Researcher: The target is a MOSC domain-containing protein from a bacterium of the FCB group. I have its sequence and that of a 69-residue minibinder to start from.
Target: MKAKHLSTDELESGLPQIKQSPKESGELQLIARRPAIGERDLIDEGELDTDEGLVGDNWATRGQQSDPPREPKLLAQLTLMNARAAQLVSGSKERWPLAGDQLYVDFDIGRDNLPIGSKVRIGDDAIVEVTEEPHPGCKKFVERFGMDAMEFVNSDEGKQMCLRGINTRIVQSGMIRVGDKVTKG
Starting binder: PTILEQKAQRRAEARRQMDAMMRALGAGEPNSPAAQDLNDDVPADSPENLFLQSKGDQMRAIDAEPDTQ

A model of the two together, with the target as the first chain:
């Protein structure tokens, strides 16, 4: 499937649908695990752990190859991206994992709905907390989705709506499954 | 030129600089090898990311300037 990068006008025409994302009860629609640099593993069920993050993801170990080695950032433990924004910038669910986020949720993750410090329950037990760690569109986002998409997610409104995604930390461990409810916790 | 035209020219120059950097990196096309590379381990403070951040900030600052005087 050949990728297309949307223009600013095309992206802005998609914004109203993103704004209709659920604010109280949404849905986990994709789990992407990153077992090593350059790898993606799409899973139907995963474990969120307060110490390890998404189990099997490289968050805890990815900094070990750096010079100097970097410790994992707890405030950047697990990323969520709005599923409608992922669909808009990527054109197909198959391409959502190119964004690099781990969880894709049909849920309003913007600052008005989920200010920093908010708790989010995923499934029966797992709870994550929204952190202040920035998650802007950068070079890799341009490479995958184009310059207009990076400007779109980094605009003032894009930042307020957190169109690029948010960072969270896991505050209660639990199993998660595609199709699980996502609710304010 | 009007204030609006001057703002548009400055904004367009910042965008051209970002586009030129991405082309120089081989990332000017949707199906480029860079677009298919799954390596996400690029520091937020890399020179390329700082450049894009700086130009994006310039564009937003231009947009925020008054349209008169």
């Amino acid at each position: 499937m050949k990728a297309k990068h949307l223009s600013t006008d095309e992206l802005e025409s998609g914004l109203p649908q993103i704004k209709q994302s659920p604010k109280e009860s949404g849905e986990l629609q994709l789990i992407a695990r990153r077992p090593a640099i350059g790898e993606r593993d799409l899973i139907d069920e995963g474990e969120l752990d307060t110490d390890e993050g998404l189990v099997g993801d490289n968050w805890a170990t990815r900094g070990q190859q750096s010079d100097p080695p970097r410790e994992p950032k707890l405030l950047a433990q697990l990323t969520l991206m709005n599923a409608r924004a992922a669909q808009l910038v990527s054109g197909s669910k198959e391409r959502w994992p190119l964004a690099g986020d781990q969880l894709y949720v049909d849920f309003d993750i913007g600052r008005d709905n989920l200010p920093i410090g908010s708790k989010v329950r995923i499934g029966d037990d797992a709870i994550v907390e929204v952190t202040e760690e920035p998650h802007p569109g950068c070079k890799k986002f341009v490479e995958r989705f184009g310059m207009d998409a990076m400007e779109f997610v980094n605009s003032d409104e894009g930042k307020q709506m957190c169109l690029r995604g948010i960072n969270t930390r896991i505050v209660q461990s639990g199993m998660i499954r595609v199709g699980d409810k996502v609710t304010k916790g | 030129p009007t204030i609006l035209e001057q703002k548009a020219q400055r904004r367009a120059e910042a965008r051209r600089q970002m586009d030129a950097m991405m082309r120089a990196l081989g990332a000017g096309e949707p199906n480029s090898p860079a677009a298919q590379d799954l390596n996400d381990d690029v520091p937020a403070d890399s020179p390329e990311n700082l450049f894009l951040q700086s130009k994006g900030d310039q564009m937003r600052a231009i947009d925020a300037e008054p349209d008169t005087q």
Where does the binder sit, and how far can we trust what you say about it?

Modeller: It sits mainly along a target helix running from about K139 to E151, and also reaches the target's N-terminal loop near A3 and H5 and the loop from I37 to R40. The site is mixed: basic at the target's K139, K140, R144, R40 and R70, acidic at its E143, D148 and E151, greasy at its V142 and M147. The binder brings two helices joined by a long loop. The structures and binding effects here are all computed; they may be plausible, but nobody has measured them.

Researcher: The starting design is the incumbent, then. Begin with L52 in the binder's second helix. What happens to predicted binding if we go with L52F?

Modeller: It gets much weaker, by the prediction. In the incumbent, L52 rests against the target's K139 and M147, a greasy side chain over a lysine's carbon chain and a methionine. With F52 the model finds no placement it trusts, so there are no new contacts to read. Perhaps the bulkier, flat ring doesn't fit here. L52 stays.

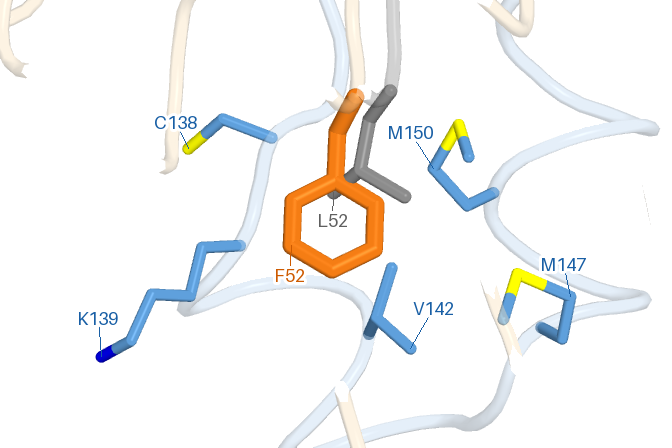
L52F in close-up, old side chain gray, new one orange and target residues blue, including K139, V142 and M147. Each close-up shows one of several predicted models, with close polar atoms joined by dashes; the text follows the consensus of the predictions, so the two can differ.

Researcher: Next, L38 in the binder's loop. Should L38I be considered a gain-of-binding variant?

Modeller: No, it's predicted to lose binding. L38 lies against the target's G38 and R40, and its backbone hydrogen-bonds to R40. I38 keeps all of that and adds contact with the target's E39. Both side chains are greasy and equal in size, so the contacts don't explain the loss. The incumbent is unchanged.

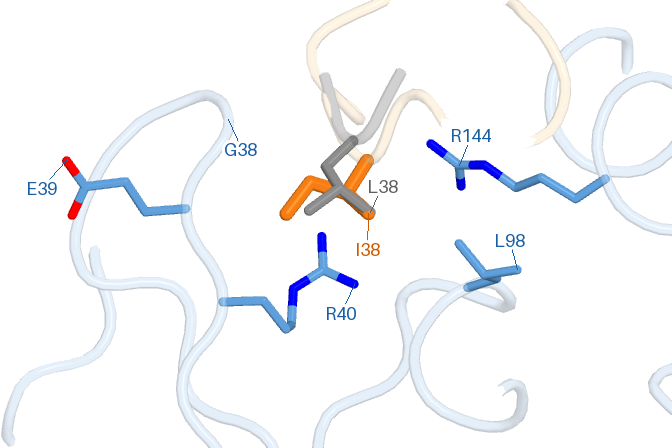
L38I in close-up, with the target's G38, E39 and R40 among the residues drawn.

Researcher: Now a candidate with two changes: D19W in the first helix and P30E in the loop. Weaker or stronger, by the prediction?

Modeller: Weaker, and by a lot. D19 only grazes the target's M147, while P30 sits against the target's A3 and H5. With W19 and E30 together, the model no longer places the binder reliably. One change swaps a small acid for a large aromatic, the other a compact greasy residue for a charged one; which does the damage can't be told. Neither is kept.

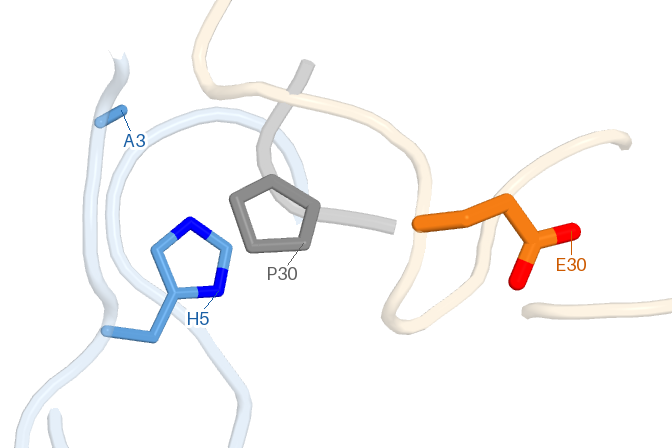
P30E in close-up, the variant laid onto the earlier design's pose, with the target's A3 and H5.

Researcher: Beside P30 is N31. Is predicted binding tighter or looser after N31T?

Modeller: Much looser, as modelled. The N31 side chain hydrogen-bonds to the backbone of the target's A3, and T31 makes no lasting contact. Its neighbours let go too: the binder's A27 leaves the target's E143, and P30 leaves A3 and H5. L52 gains the target's C138, evidently not enough to compensate. Threonine is also polar but shorter, so it may simply not reach. N31 stays.

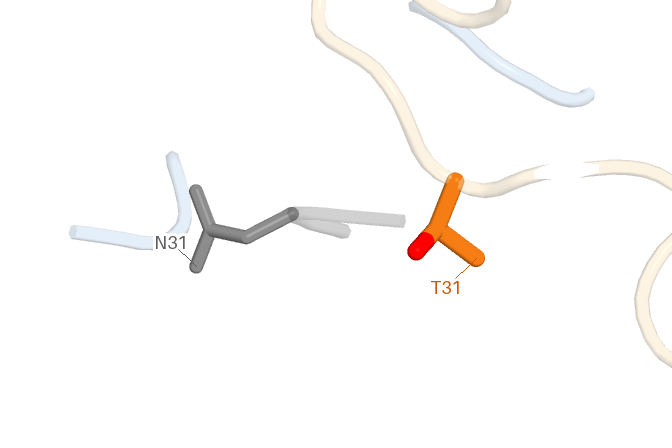
N31T in close-up, the old binder laid onto the new pose, with no target residue close enough to be drawn.

Researcher: Back to position 38, with something more polar. Briefly: L38T and predicted binding?

Modeller: Impairs it. T38 stays against the target's G38 and R40, keeps the backbone hydrogen bond to R40, and adds a side-chain hydrogen bond to the backbone of G38. So an extra polar contact doesn't rescue it. Threonine offers less greasy surface, but isoleucine offers plenty and also falls short, so greasiness alone can't be the answer. The incumbent still has L38.

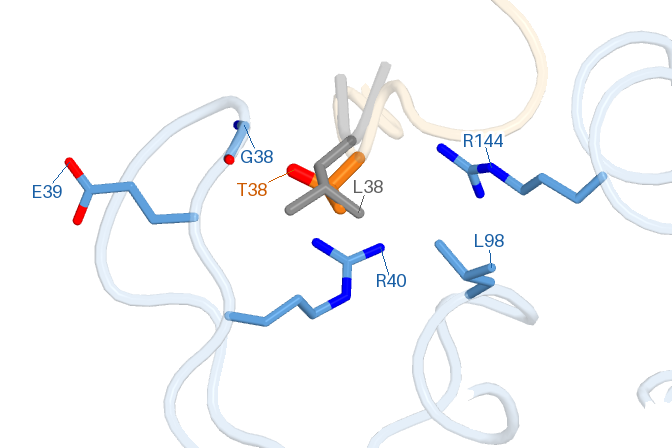
L38T in close-up, with the target's G38, E39 and R40 among the residues drawn.

Researcher: G56 is in the second helix. What happens to predicted binding if we go with G56L?

Modeller: It improves. G56 has no side chain and touches nothing on the target. L56 reaches the target's M150, E151 and N154, so a bare spot now has a greasy contact, which probably helps. Elsewhere, the binder's V42 now meets the target's K139, and R60 meets K159. G56L is carried forward in the new incumbent.

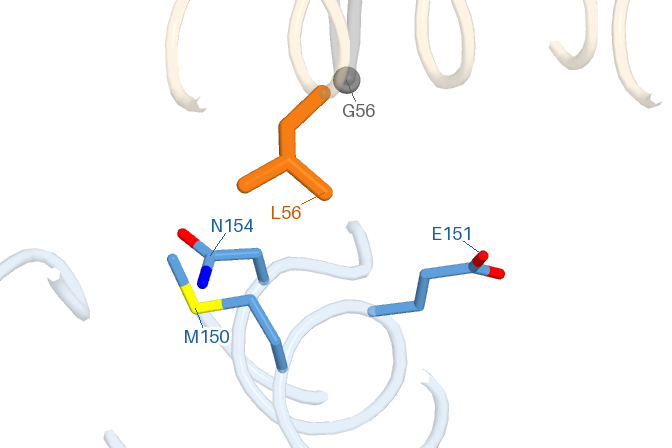
G56L in close-up, with the target's M150, E151 and N154.

Researcher: Would the same small-to-large swap work in the loop? Should A27L be considered a gain-of-binding variant?

Modeller: No, it's predicted to lose binding. A27 touches the target's E143, and L27 touches that same residue and no other. The added bulk finds no new partner, and a larger greasy group beside a charged glutamate is probably a poor match. A27 remains.

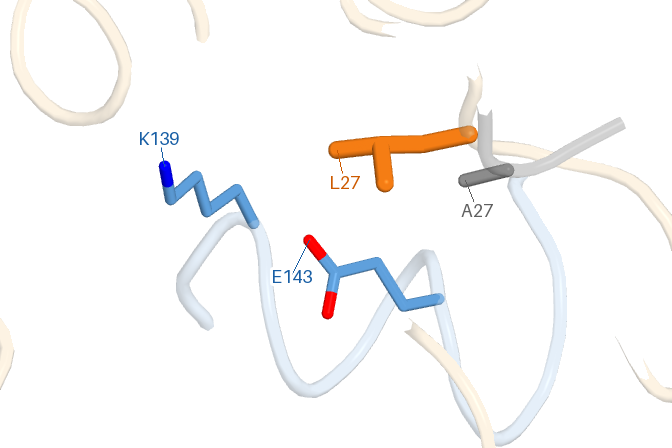
A27L in close-up, with the target's K139 and E143.

Researcher: Another pair: V42L in the loop and M59F in the second helix. Weaker or stronger, as predicted?

Modeller: Weaker, by a wide margin. In the incumbent, V42 lies against the target's K139 and K140, and M59 against its E151. With both changes the model can't settle on a dependable placement. The contacts offer no explanation, and nothing separates the two changes. Both are dropped.

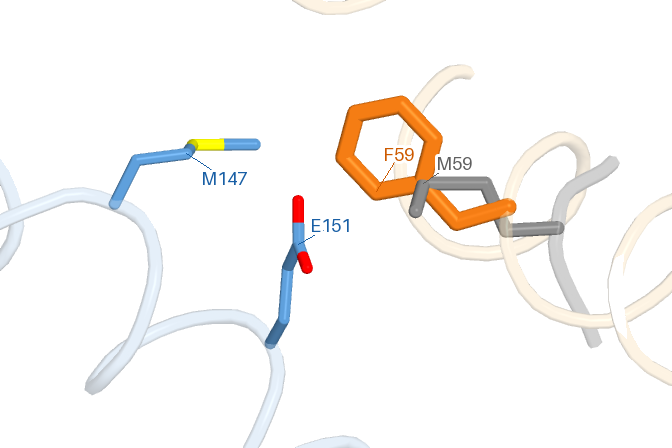
M59F in close-up, with the target's M147 and E151.

Researcher: R60 is near the end of that helix, with the target's K159 close by. Tighter or looser predicted binding after R60F, which removes the like charge?

Modeller: Much looser. R60 does sit near a like charge, but its side chain also hydrogen-bonds to the backbone of the target's N154 and lies against S155, D156 and K159. F60 touches the target's E151, N154 and S155 without any hydrogen bond. Losing that bond probably costs more than easing the repulsion gains. R60 is retained.

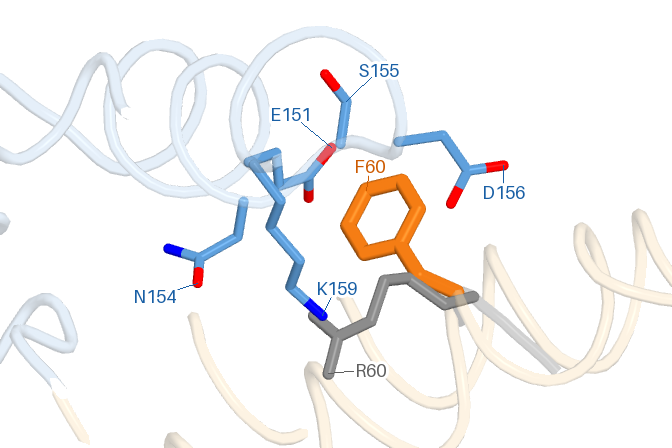
R60F in close-up, with the target's E151, N154, S155, D156 and K159.

Researcher: P43 is in the loop, near basic target residues. Briefly: P43E and predicted binding?

Modeller: No real effect. P43 makes only slight contact with the target's R70, whereas E43 forms a salt bridge with its K139, opposite charges as you'd hope. But the whole pose shifts: the binder's A27 and A34 lose the target's E143, and L38 loses its G38. The gain and the losses may cancel out. The incumbent keeps P43.

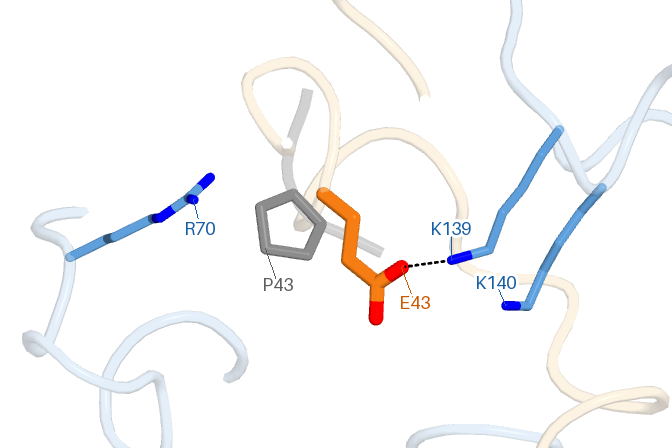
P43E in close-up, with the target's R70, K139 and K140.

Researcher: On the first helix, M22 faces the greasy part of the site. What happens to predicted binding if we go with M22F?

Modeller: It gets weaker. M22 touches the target's K139, V142 and E143; F22 holds all three and adds M147. The binder's L52 moves as well, giving up the target's K139 for C138, V142 and M147. More contacts, then, but a worse prediction. The stiffer ring may suit this spot less than flexible methionine, though the contacts don't prove it. M22 stays.

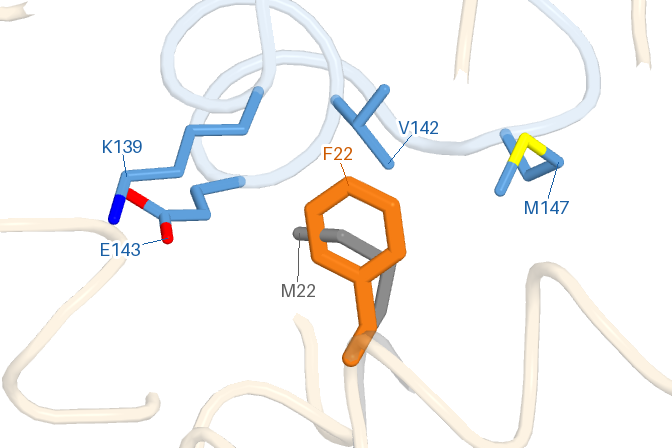
M22F in close-up, with the target's K139, V142, E143 and M147.

Researcher: Here's a candidate that removes two charges: R11Q in the first helix and D40M in the loop. Should it be considered a gain-of-binding variant?

Modeller: No, it's predicted to lose a great deal of binding. R11 has a salt bridge with the target's E151, and Q11 has no stable contact. D40 has salt bridges with the target's R40 and R144, and M40 merely rests against K140. The binder's D37 also loses its salt bridge with K140, and A27 and A34 come off E143. D41 gains a salt bridge with the target's R62, but that doesn't make up for it. Lost charge pairing is the likely cause, though the two changes can't be told apart. Both charges stay.

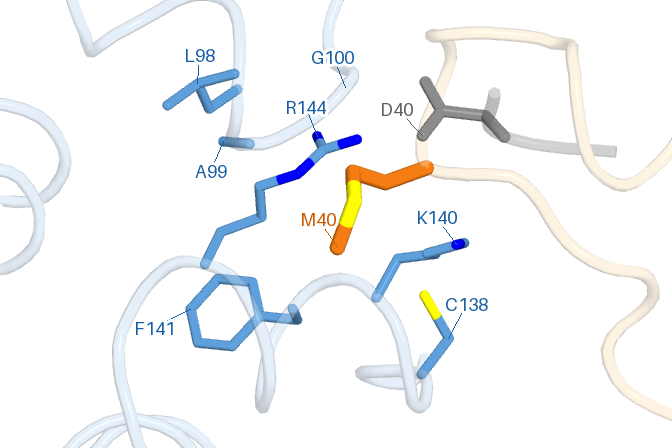
D40M in close-up, with the target's K140 and R144 among the residues drawn.

Researcher: What if the charge is kept? R15 is in the first helix. Weaker or stronger, by the prediction, with R15K?

Modeller: Weaker. R15 forms salt bridges with the target's D148 and E151 and also lies against its M147. K15 keeps both salt bridges but loses M147. So positive charge alone isn't enough here; arginine's larger head group probably covers more of the surface. R15 stays in the incumbent.

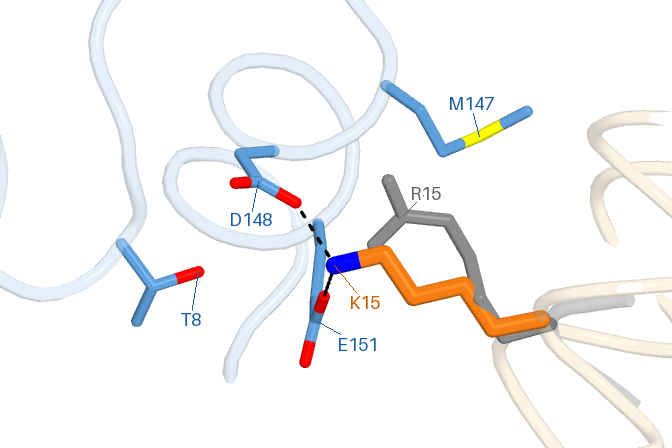
R15K in close-up, with the target's M147, D148 and E151 among the residues drawn.

Researcher: M18, one turn further along, also meets M147. Tighter or looser predicted binding after M18V?

Modeller: Neither, really. Both M18 and V18 touch the target's M147, and with V18 the binder's L52 also picks up the target's C138, V142 and M147. One greasy residue replaces another, and the smaller one seems to serve about as well. With no gain predicted, the incumbent keeps M18.

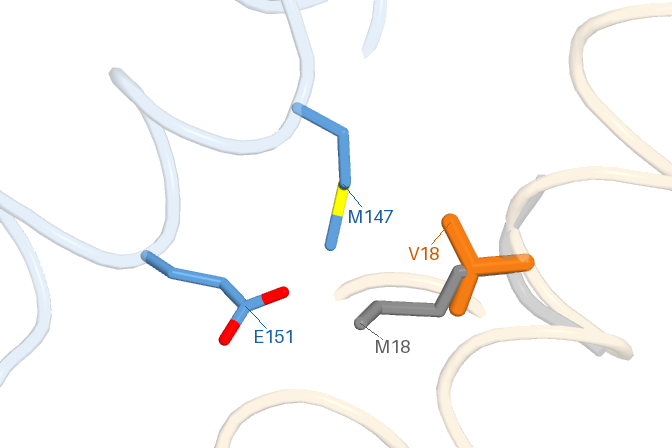
M18V in close-up, with the target's M147 and E151.

Researcher: Return to the end of helix 2 with two changes, L56N and R60Y. Briefly: their effect on predicted binding?

Modeller: They impair it badly. L56 gives up its contacts with the target's M150, E151 and N154, and N56 has a side-chain hydrogen bond to the backbone of N154 instead. Y60 bonds to the backbone of E151 and touches S155, but no longer has R60's bond to N154 or its contacts with D156 and K159. The binder's D57 gains a salt bridge with K159, to no avail. New polar contacts don't make up for what goes, and the blame can't be divided. L56 and R60 both stay.

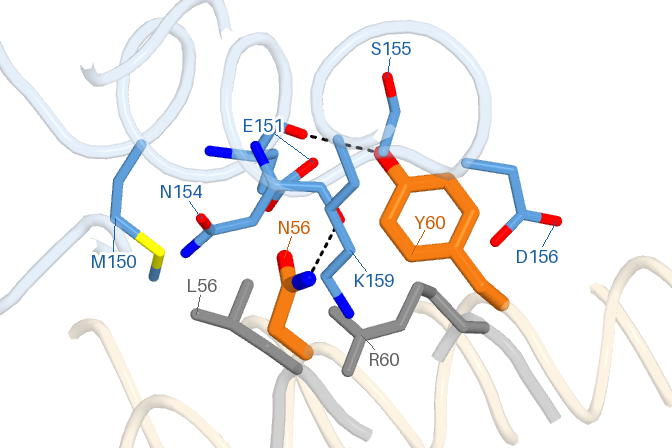
L56N and R60Y in close-up, with the target's M150, E151 and N154 among the residues drawn.

Researcher: E29 is in the loop, just before P30. What happens to predicted binding if we go with E29G?

Modeller: It improves. E29 touches nothing on the target, and G29 just brushes H5. Around it, the binder's P30 gains the target's K4 and N39 gains a backbone hydrogen bond to R144, while A27 loses E143. Glycine is more flexible, which may let the loop settle better, but the contacts don't settle the matter. E29G joins G56L in the incumbent.

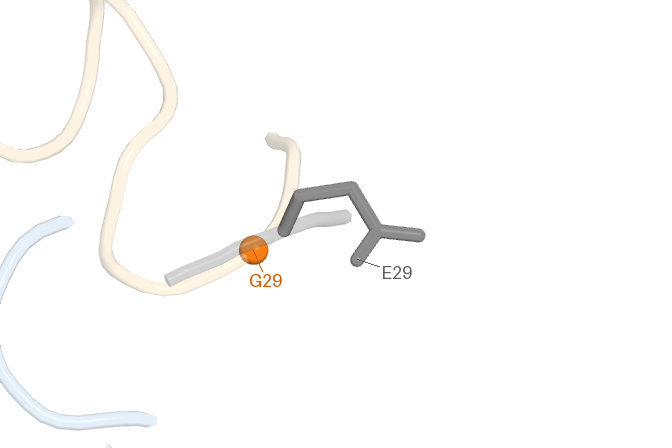
E29G in close-up, with no target residue close enough to be drawn.

Researcher: Take D37S in the loop with R60K in the second helix. Should that candidate be considered a gain-of-binding variant?

Modeller: No, it's predicted to lose binding. S37 keeps the backbone hydrogen bond to the target's R144 but not D37's salt bridge with K140. K60 gains a salt bridge with the target's D156, yet loses R60's hydrogen bond to the N154 backbone and still sits near the like charge of K159. Either loss could matter, and the pair doesn't say which. D37 and R60 remain.

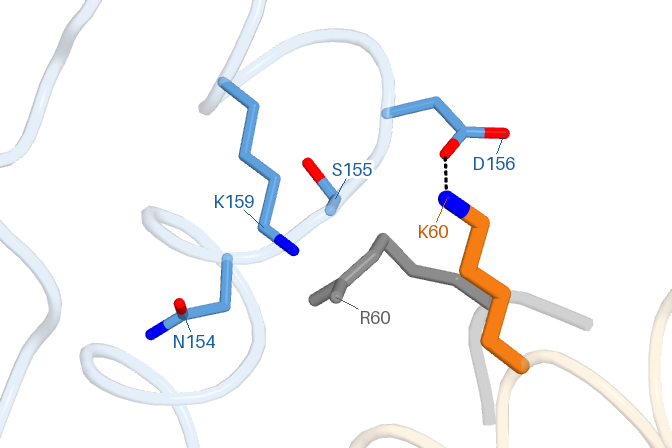
R60K in close-up, with the target's N154, S155, D156 and K159.

Researcher: And A14L in the first helix together with Q36N in the loop: weaker or stronger, as predicted?

Modeller: Stronger. Neither A14 nor L14 has a lasting contact with the target. Q36 only skims the target's L98, while N36 hydrogen-bonds through its side chain to the backbone of M1 and to R95. The binder's A35 adds a backbone hydrogen bond to R95, and L38 reaches L98 but loses its backbone bond to R40. The new polar contacts at N36 are a likely reason, but L14 could contribute indirectly. Both changes are carried forward.

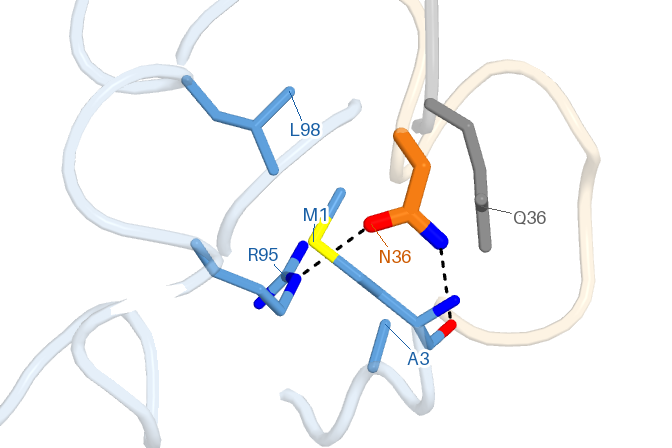
Q36N in close-up, with the target's M1, A3, R95 and L98.

Researcher: So where does that leave the best design?

Modeller: With this incumbent, which carries G56L, E29G, A14L and Q36N. It's predicted to bind far better than the starting design.
Final binder: PTILEQKAQRRAELRRQMDAMMRALGAGGPNSPAANDLNDDVPADSPENLFLQSKLDQMRAIDAEPDTQ

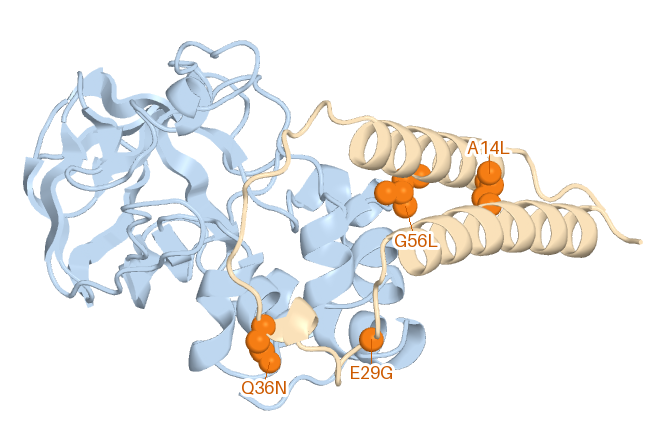
The whole final complex, target pale blue and binder pale orange, with the side chains that differ from the start as orange spheres.

Researcher: What does this target want from a binder, then?

Modeller: The predictions favor matching each part of the site with its own kind of side chain. Against the target's acidic D148 and E151, they favor arginine at 15, where lysine falls short, and probably at 11. Against its basic K140, R40 and R144, they favor acids at 37 and 40, though those were only changed alongside other residues.

Along the helix, they favor flexible greasy side chains: leucine at 52 and 56, methionine at 22, and methionine or valine at 18. Leucine is also best of the three tried at 38, for reasons the contacts don't show.

At the edges, they favor side chains that can hydrogen-bond to the target's backbone: asparagine at 31, arginine at 60 and, less certainly, asparagine at 36. They also favor a small residue at 27 and glycine at 29.

As for what to avoid, every aromatic tried, at 19, 22, 52, 59 and 60, came with a weaker prediction, though those at 19 and 59 were only tried in pairs. And a new contact isn't a gain in itself: E43, T38 and F22 all made one without improving the prediction.